# Designing a minibinder for a Haloferax protein

The target is the Halobacterial output domain-containing protein from Haloferax.

Target sequence: MMAQTNDWKDSRVTYDESTGSYRVDRDSSELLSTNVVLSIAAIEGVRPTQLPPLAQTIDPDALETVFGCSEDAILSFSYAGYRVTLDALGSIEVVPIGDSRPLQ

Starting binder: SKEDEKARIRAFLMRGLVQLEKEYKKEGDKENLKFAREMKKELKEIPKKNPKIKKAIDEVLDKSEKGEEGPPLELHFSAKAYKLLFKVLEN

This is the structural model for those sequences.
């Protein structure tokens, strides 16, 4: 049972032990960039404003436009200590860098 | 502005294509390498008519040449999707 209600602390994120990744239950009423930031804030247990600005990593407006134009886009990038993978059909996957997925 | 937005989106796409070209070359994937190079060529030809778009693309290419791209951005589209995006961005 959750002890209190917080927008950044919801059940949108589920850890998958078999892959070592977090799967995000995307809120399609919000921008992809917003879903990314809120999901990582939930994983970290912090407010979204405590994370580095996403714009320092990728252009969030360009992200939204590109995914609005294509159903087969896949984008991967590193943000806030996580590897984020997005697809245009609503999948967001978040993997911690350096702890649970050794680089080859 | 609309021109600033177009410039940013084209730079975003070019950043993705630069990365895909490197990956396809490393993998020896000749068909996708040829595709990536054609898309880069098409994207570079658009800026000749718009100085802001040219500047944005030139900055991406300059950073790539200097090894200053930052973290890898893996952007995967089909050829059909890239051509559709180019049509949308031409306006």
């Amino acid at each position: 049972m959750m002890a209190q209600t917080n927008d950044w602390k919801d059940s949108r994120v589920t850890y998958d032990e078999s892959t070592g990744s977090y799967r995000v239950d995307r809120d399609s009423s919000e921008l992809l960039s917003t879903n990314v930031v809120l999901s990582i804030a939930a994983i970290e247990g912090v407010r979204p404003t405590q994370l580095p600005p996403l714009a320092q990593t990728i252009d969030p407006d360009a992200l939204e436009t590109v995914f609005g134009c294509s159903e087969d886009a896949i984008l991967s990038f590193s943000y806030a200590g996580y590897r984020v993978t997005l697809d245009a059909l609503g999948s967001i996957e978040v993997v911690p860098i350096g702890d649970s997925r050794p680089l080859q | 502005s609309k021109e600033d937005e177009k410039a940013r989106i084209r730079a975003f796409l070019m950043r993705g294509l630069v990365q895909l070209e490197k990956e396809y070359k490393k993998e020896g994937d000749k068909e996708n390498l040829k595709f990536a190079r054609e898309m880069k060529k098409e994207l570079k030809e658009i800026p000749k008519k718009n100085p802001k778009i040219k500047k944005a693309i030139d900055e991406v290419l300059d950073k790539s040449e200097k090894g200053e791209e930052g973290p890898p951005l893996e952007l995967h589209f089909s050829a059909k999707a890239y051509k559709l995006l180019f049509k949308v961005l031409e306006n």

Every structure and every effect on binding described here comes from computation, and none has been measured.

## Polar contacts around the target's loops

What does A81S do in the binder's fourth helix?

Result: Predicted affinity rises sharply. Alanine only grazes target S70 and D72, whereas serine hydrogen-bonds to both and rests against S70. The added hydroxyl probably anchors the helix to this polar loop while taking up little extra room. This candidate becomes the incumbent, the design on which further changes are made.

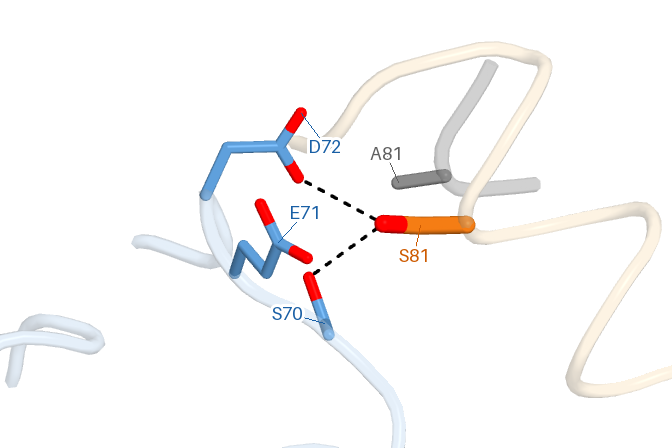
A81S beside target S70, E71 and D72, with the old side chain in gray, the new one in orange and target residues in blue. Here and below, any dashes link polar atoms that lie close in one sampled model; only those that persist from model to model count as bonds in the text.

How does R15M, in the binder's first helix, compare?

Result: Predicted affinity falls steeply, and the incumbent stays. Arginine donates a hydrogen bond to the backbone of target T57. Methionine's side chain has no such donor and finds no lasting contact, which likely accounts for the loss.

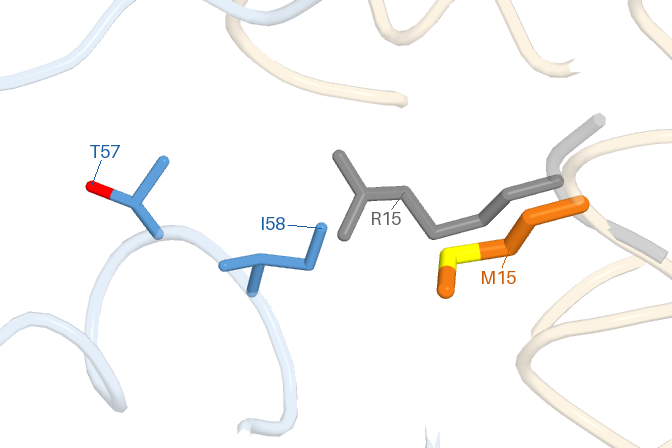
R15M near target T57 and I58.

What follows from S78N, in the loop after the binder's strand?

Result: Predicted affinity falls, so serine is kept. Both residues hydrogen-bond to target D72 through backbone and side chain. Asparagine's greater size may suit the spot less well, but the bonds alone do not explain the difference.

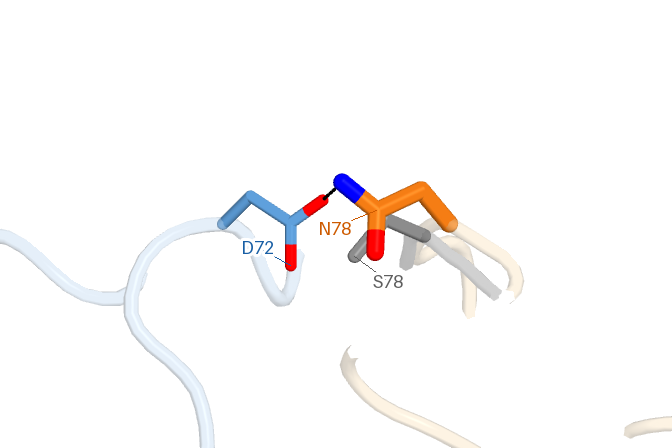
S78N next to target D72.

Back on the first helix, what is the effect of R8H?

Result: There is a fall in predicted affinity, and arginine remains. It forms salt bridges with target D59 and D61, while histidine only lies against D59 and hydrogen-bonds to it. A shorter, mostly neutral side chain seems a weaker partner for two acids.

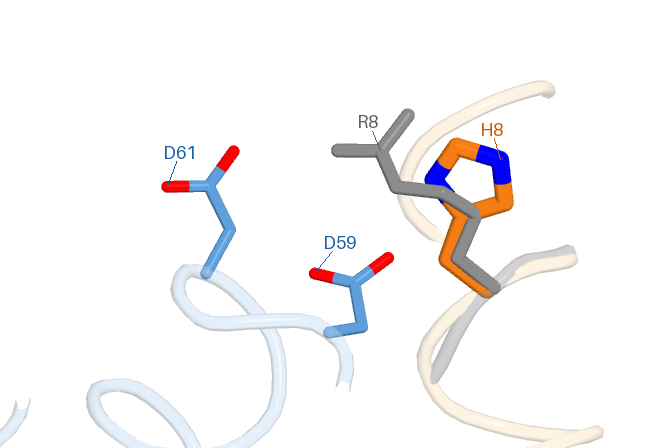
R8H with target D59 and D61.

## The loop before the binder's strand, and the fourth helix

Suppose the binder's loop takes P72D: what happens?

Result: Predicted affinity falls a long way, and the change is dropped. Aspartate keeps the backbone hydrogen bond to target R83, adds a salt bridge to it and hydrogen-bonds to target S78, though binder P71 loses its contact with that serine. The contacts do not explain so large a fall. Perhaps proline's stiffening of the loop is worth more than the new bonds.

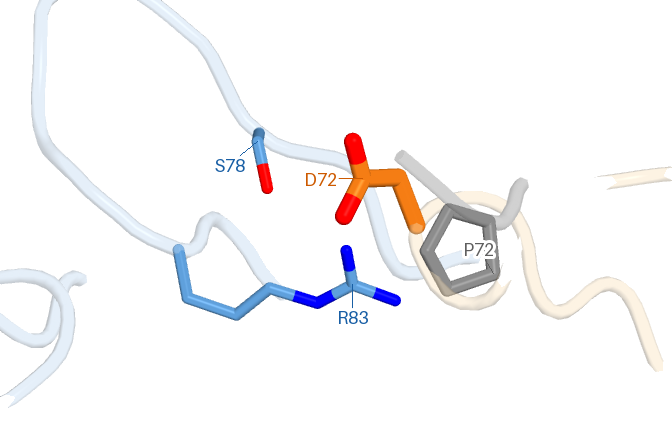
P72D alongside target S78 and R83.

Where does S81G leave the binder?

Result: Far behind the incumbent, with a large fall in predicted affinity. Glycine gives up the hydrogen bonds to target S70 and D72 and merely brushes D72. Since alanine also does much worse than serine, the missing hydroxyl is the likely cause, and glycine may loosen the helix as well.

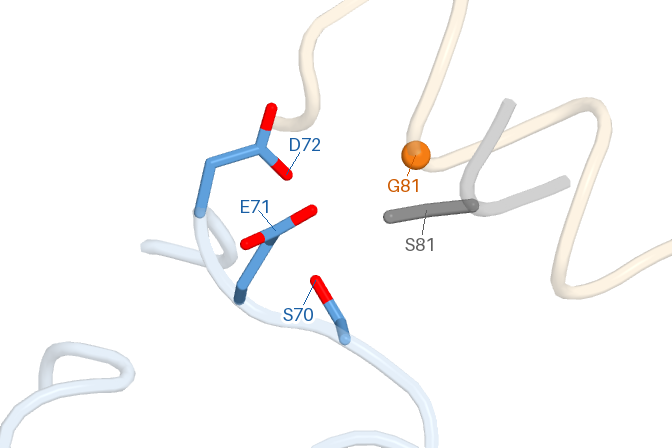
S81G beside target S70, E71 and D72.

Does L73V, in the binder's loop, make a difference?

Result: Predicted affinity is about level, and leucine stays. Leucine nestles against target I58 and L75, while valine only skims these and target S76 and F77. Close packing here appears to contribute little.

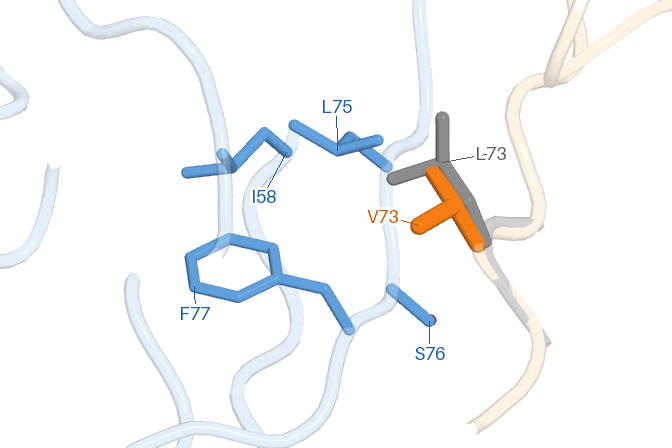
L73V among target I58, L75, S76 and F77.

## The target's helical face and the neighboring strand and loop

What comes of I9L in the binder's first helix?

Result: Predicted affinity rises, making A81S+I9L the incumbent. Both isomers lie against target A62 and T65, so no new partner explains the gain. Leucine generally suits a helix better than isoleucine, which branches close to the backbone, and that may help here.

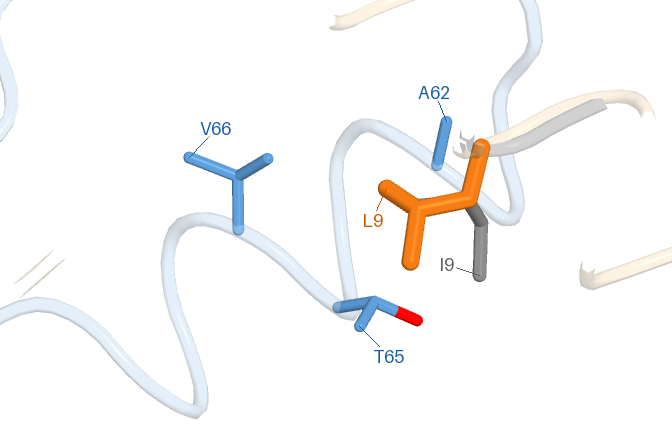
I9L facing target A62, T65 and V66.

How does the binder's loop respond to P71T?

Result: Predicted affinity hardly moves, and the incumbent stands. Threonine sits against target S78 just as proline does. The proline ring seems dispensable at this position.

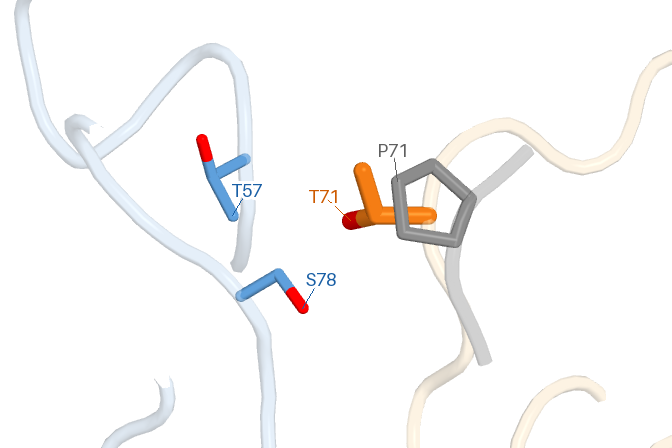
P71T near target T57 and S78.

What if S81D places an acid on the binder's fourth helix?

Result: Predicted affinity falls heavily, so serine is retained. Aspartate still touches target S70, but trades serine's hydrogen bonds for ones to the backbone of target E71 and D72. It also brings a negative charge close to that of D72, and the repulsion probably outweighs those bonds.

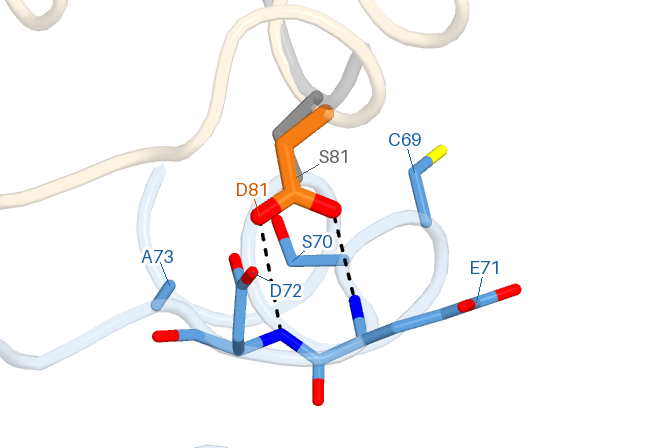
S81D with target C69, S70, E71, D72 and A73.

On the binder's strand, what does H76L do?

Result: Predicted affinity is essentially unchanged, and histidine stays. Either residue pairs with target I74 through a hydrogen bond between backbones, which plausibly explains why such different side chains serve equally well.

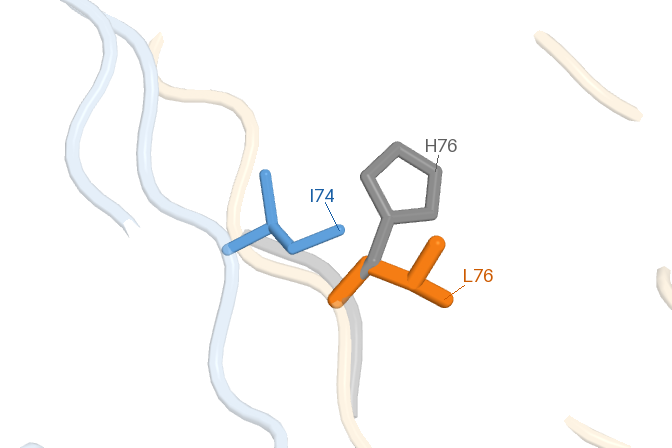
H76L opposite target I74.

How does a candidate with F12V in its first helix fare?

Result: Its predicted affinity falls sharply, and it is set aside. Phenylalanine spans target I58, A62, V66 and L75. Valine reaches only A62 and T65, and the binder is modelled in a different placement. The large ring likely seats the binder by filling the hydrophobic space between the target's helix and strand.

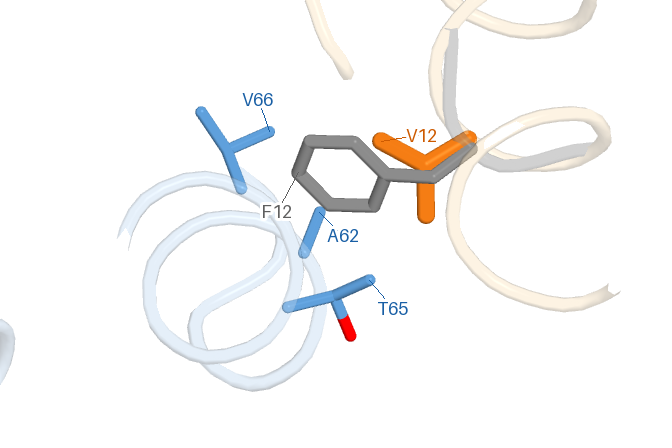
F12V near target A62, T65 and V66, with the old binder superimposed on the new placement.

What about S78E in the binder's loop?

Result: Predicted affinity falls, leaving the incumbent in place. The backbone hydrogen bond to target D72 survives, but the side-chain bond gives way to contact between two acids. Repulsion may contribute, although neutral asparagine also does worse than serine, suggesting that small size matters too.

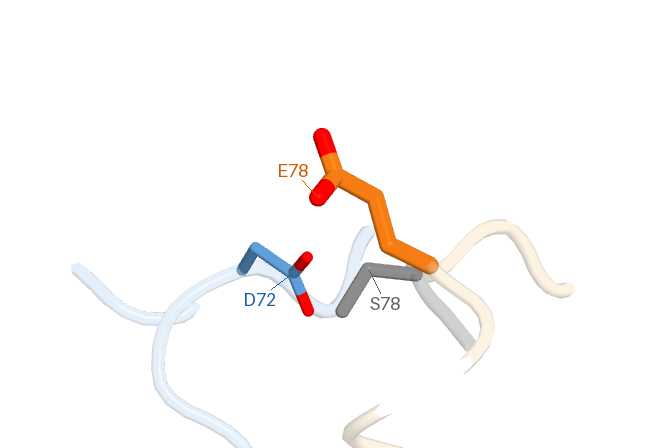
S78E next to target D72.

Does E5L, near the start of the first helix, shift the balance?

Result: Predicted affinity holds roughly steady, and the change is not carried forward. Leucine rests against target D61, where glutamate places a like charge nearby. Removing that apparent repulsion brings no clear benefit, perhaps because water already screens it.

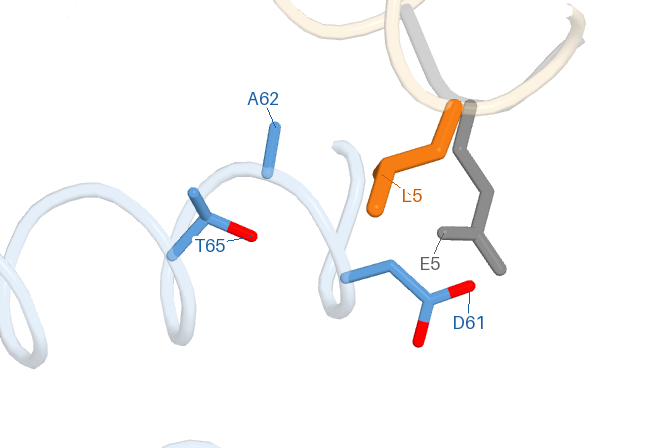
E5L with target D61, A62 and T65.

## The surface around target V66

What happens when the binder's strand carries L75W?

Result: A steep fall in predicted affinity keeps leucine in place. Both side chains contact the target's own L75, but with tryptophan present, binder F12 loses its contact with that residue, and packing shifts along the preceding binder loop. The bulky ring may be crowding its neighbors out of position.

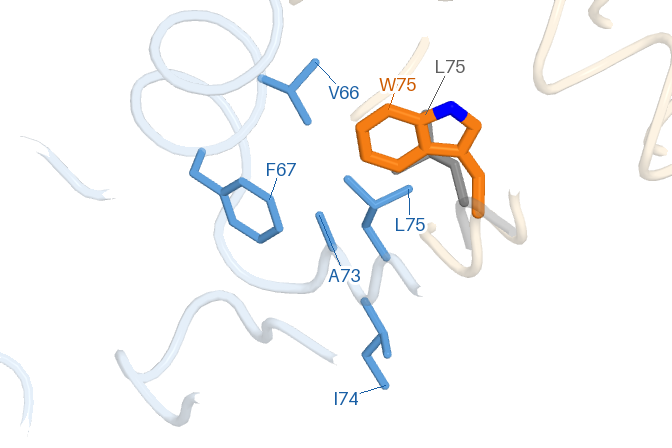
L75W among target V66, F67, A73, I74 and L75.

In the binder's fourth helix, what is the effect of L85I?

Result: Predicted affinity stays about the same, as does the choice of incumbent. Leucine touches target T65, V66 and C69, and isoleucine keeps the latter two. An aliphatic side chain covering that pair appears sufficient.

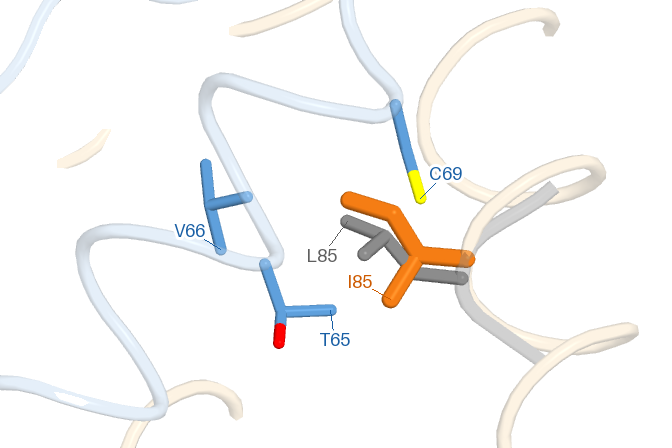
L85I facing target T65, V66 and C69.

And L85F at the same position?

Result: Predicted affinity falls, so leucine remains. Phenylalanine keeps target V66 and C69, leaves T65 and reaches S70, while binder S81 no longer packs against S70. Isoleucine gives up T65 at no clear cost, so the ring's intrusion beside S81 is the likelier cause.

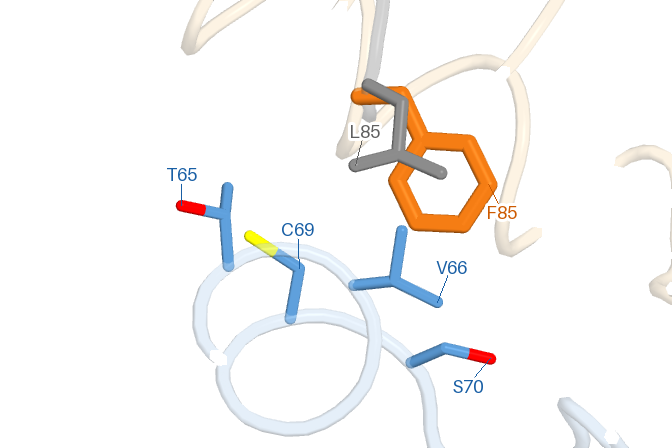
L85F facing target T65, V66, C69 and S70.

What does F77M do, just past the binder's strand?

Result: Predicted affinity rises, and this candidate takes over as the incumbent. Phenylalanine contacts target V66, D72 and A73, and methionine retains only D72 and A73. No added contact explains the gain, though a slimmer, flexible side chain may settle more easily against the target's loop.

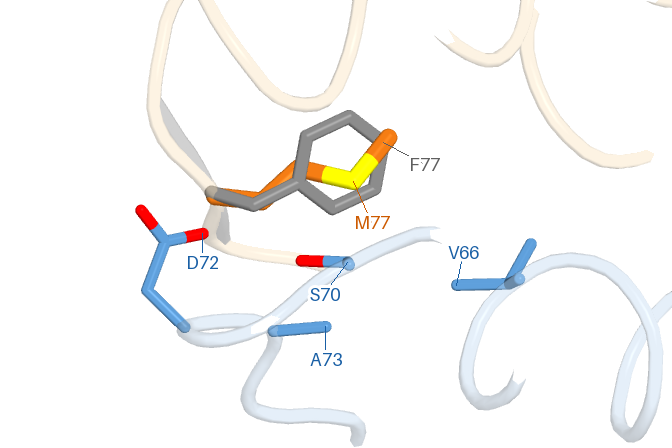
F77M near target V66, S70, D72 and A73.

## The whole interface

The best candidate overall is I9L+F77M+A81S. Its predicted affinity is far above that of the starting binder, and its interface is modelled with confidence.

Final binder: SKEDEKARLRAFLMRGLVQLEKEYKKEGDKENLKFAREMKKELKEIPKKNPKIKKAIDEVLDKSEKGEEGPPLELHMSAKSYKLLFKVLEN

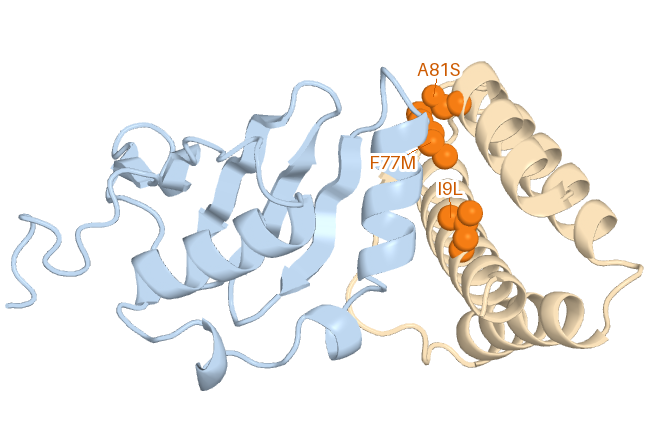
The final complex, with the target in pale blue, the binder in pale orange and the side chains of I9L+F77M+A81S as orange spheres.

So what does this target want from a binder? At the target's loop from S70 to D72, the predictions favor small, neutral hydrogen-bonding side chains, namely serine at binder positions 78 and 81, with methionine nearby at 77. On the binder's first helix they favor arginine at 8 for target D59 and D61, arginine at 15 for the backbone of target T57, leucine at 9 and a large hydrophobic ring at 12.

The binder's strand pairs its backbone with target I74 and S76, and does best with proline ahead of it at 72. Medium aliphatic side chains suit binder positions 75 and 85, while 5, 71, 73 and 76 each tolerate the one alternative tried.

The predictions argue against placing acids beside target D72, adding aromatic bulk at binder positions 75 or 85, shrinking binder F12 or giving up either arginine. They favor side chains whose size and charge suit the site, even over ones that make more contacts.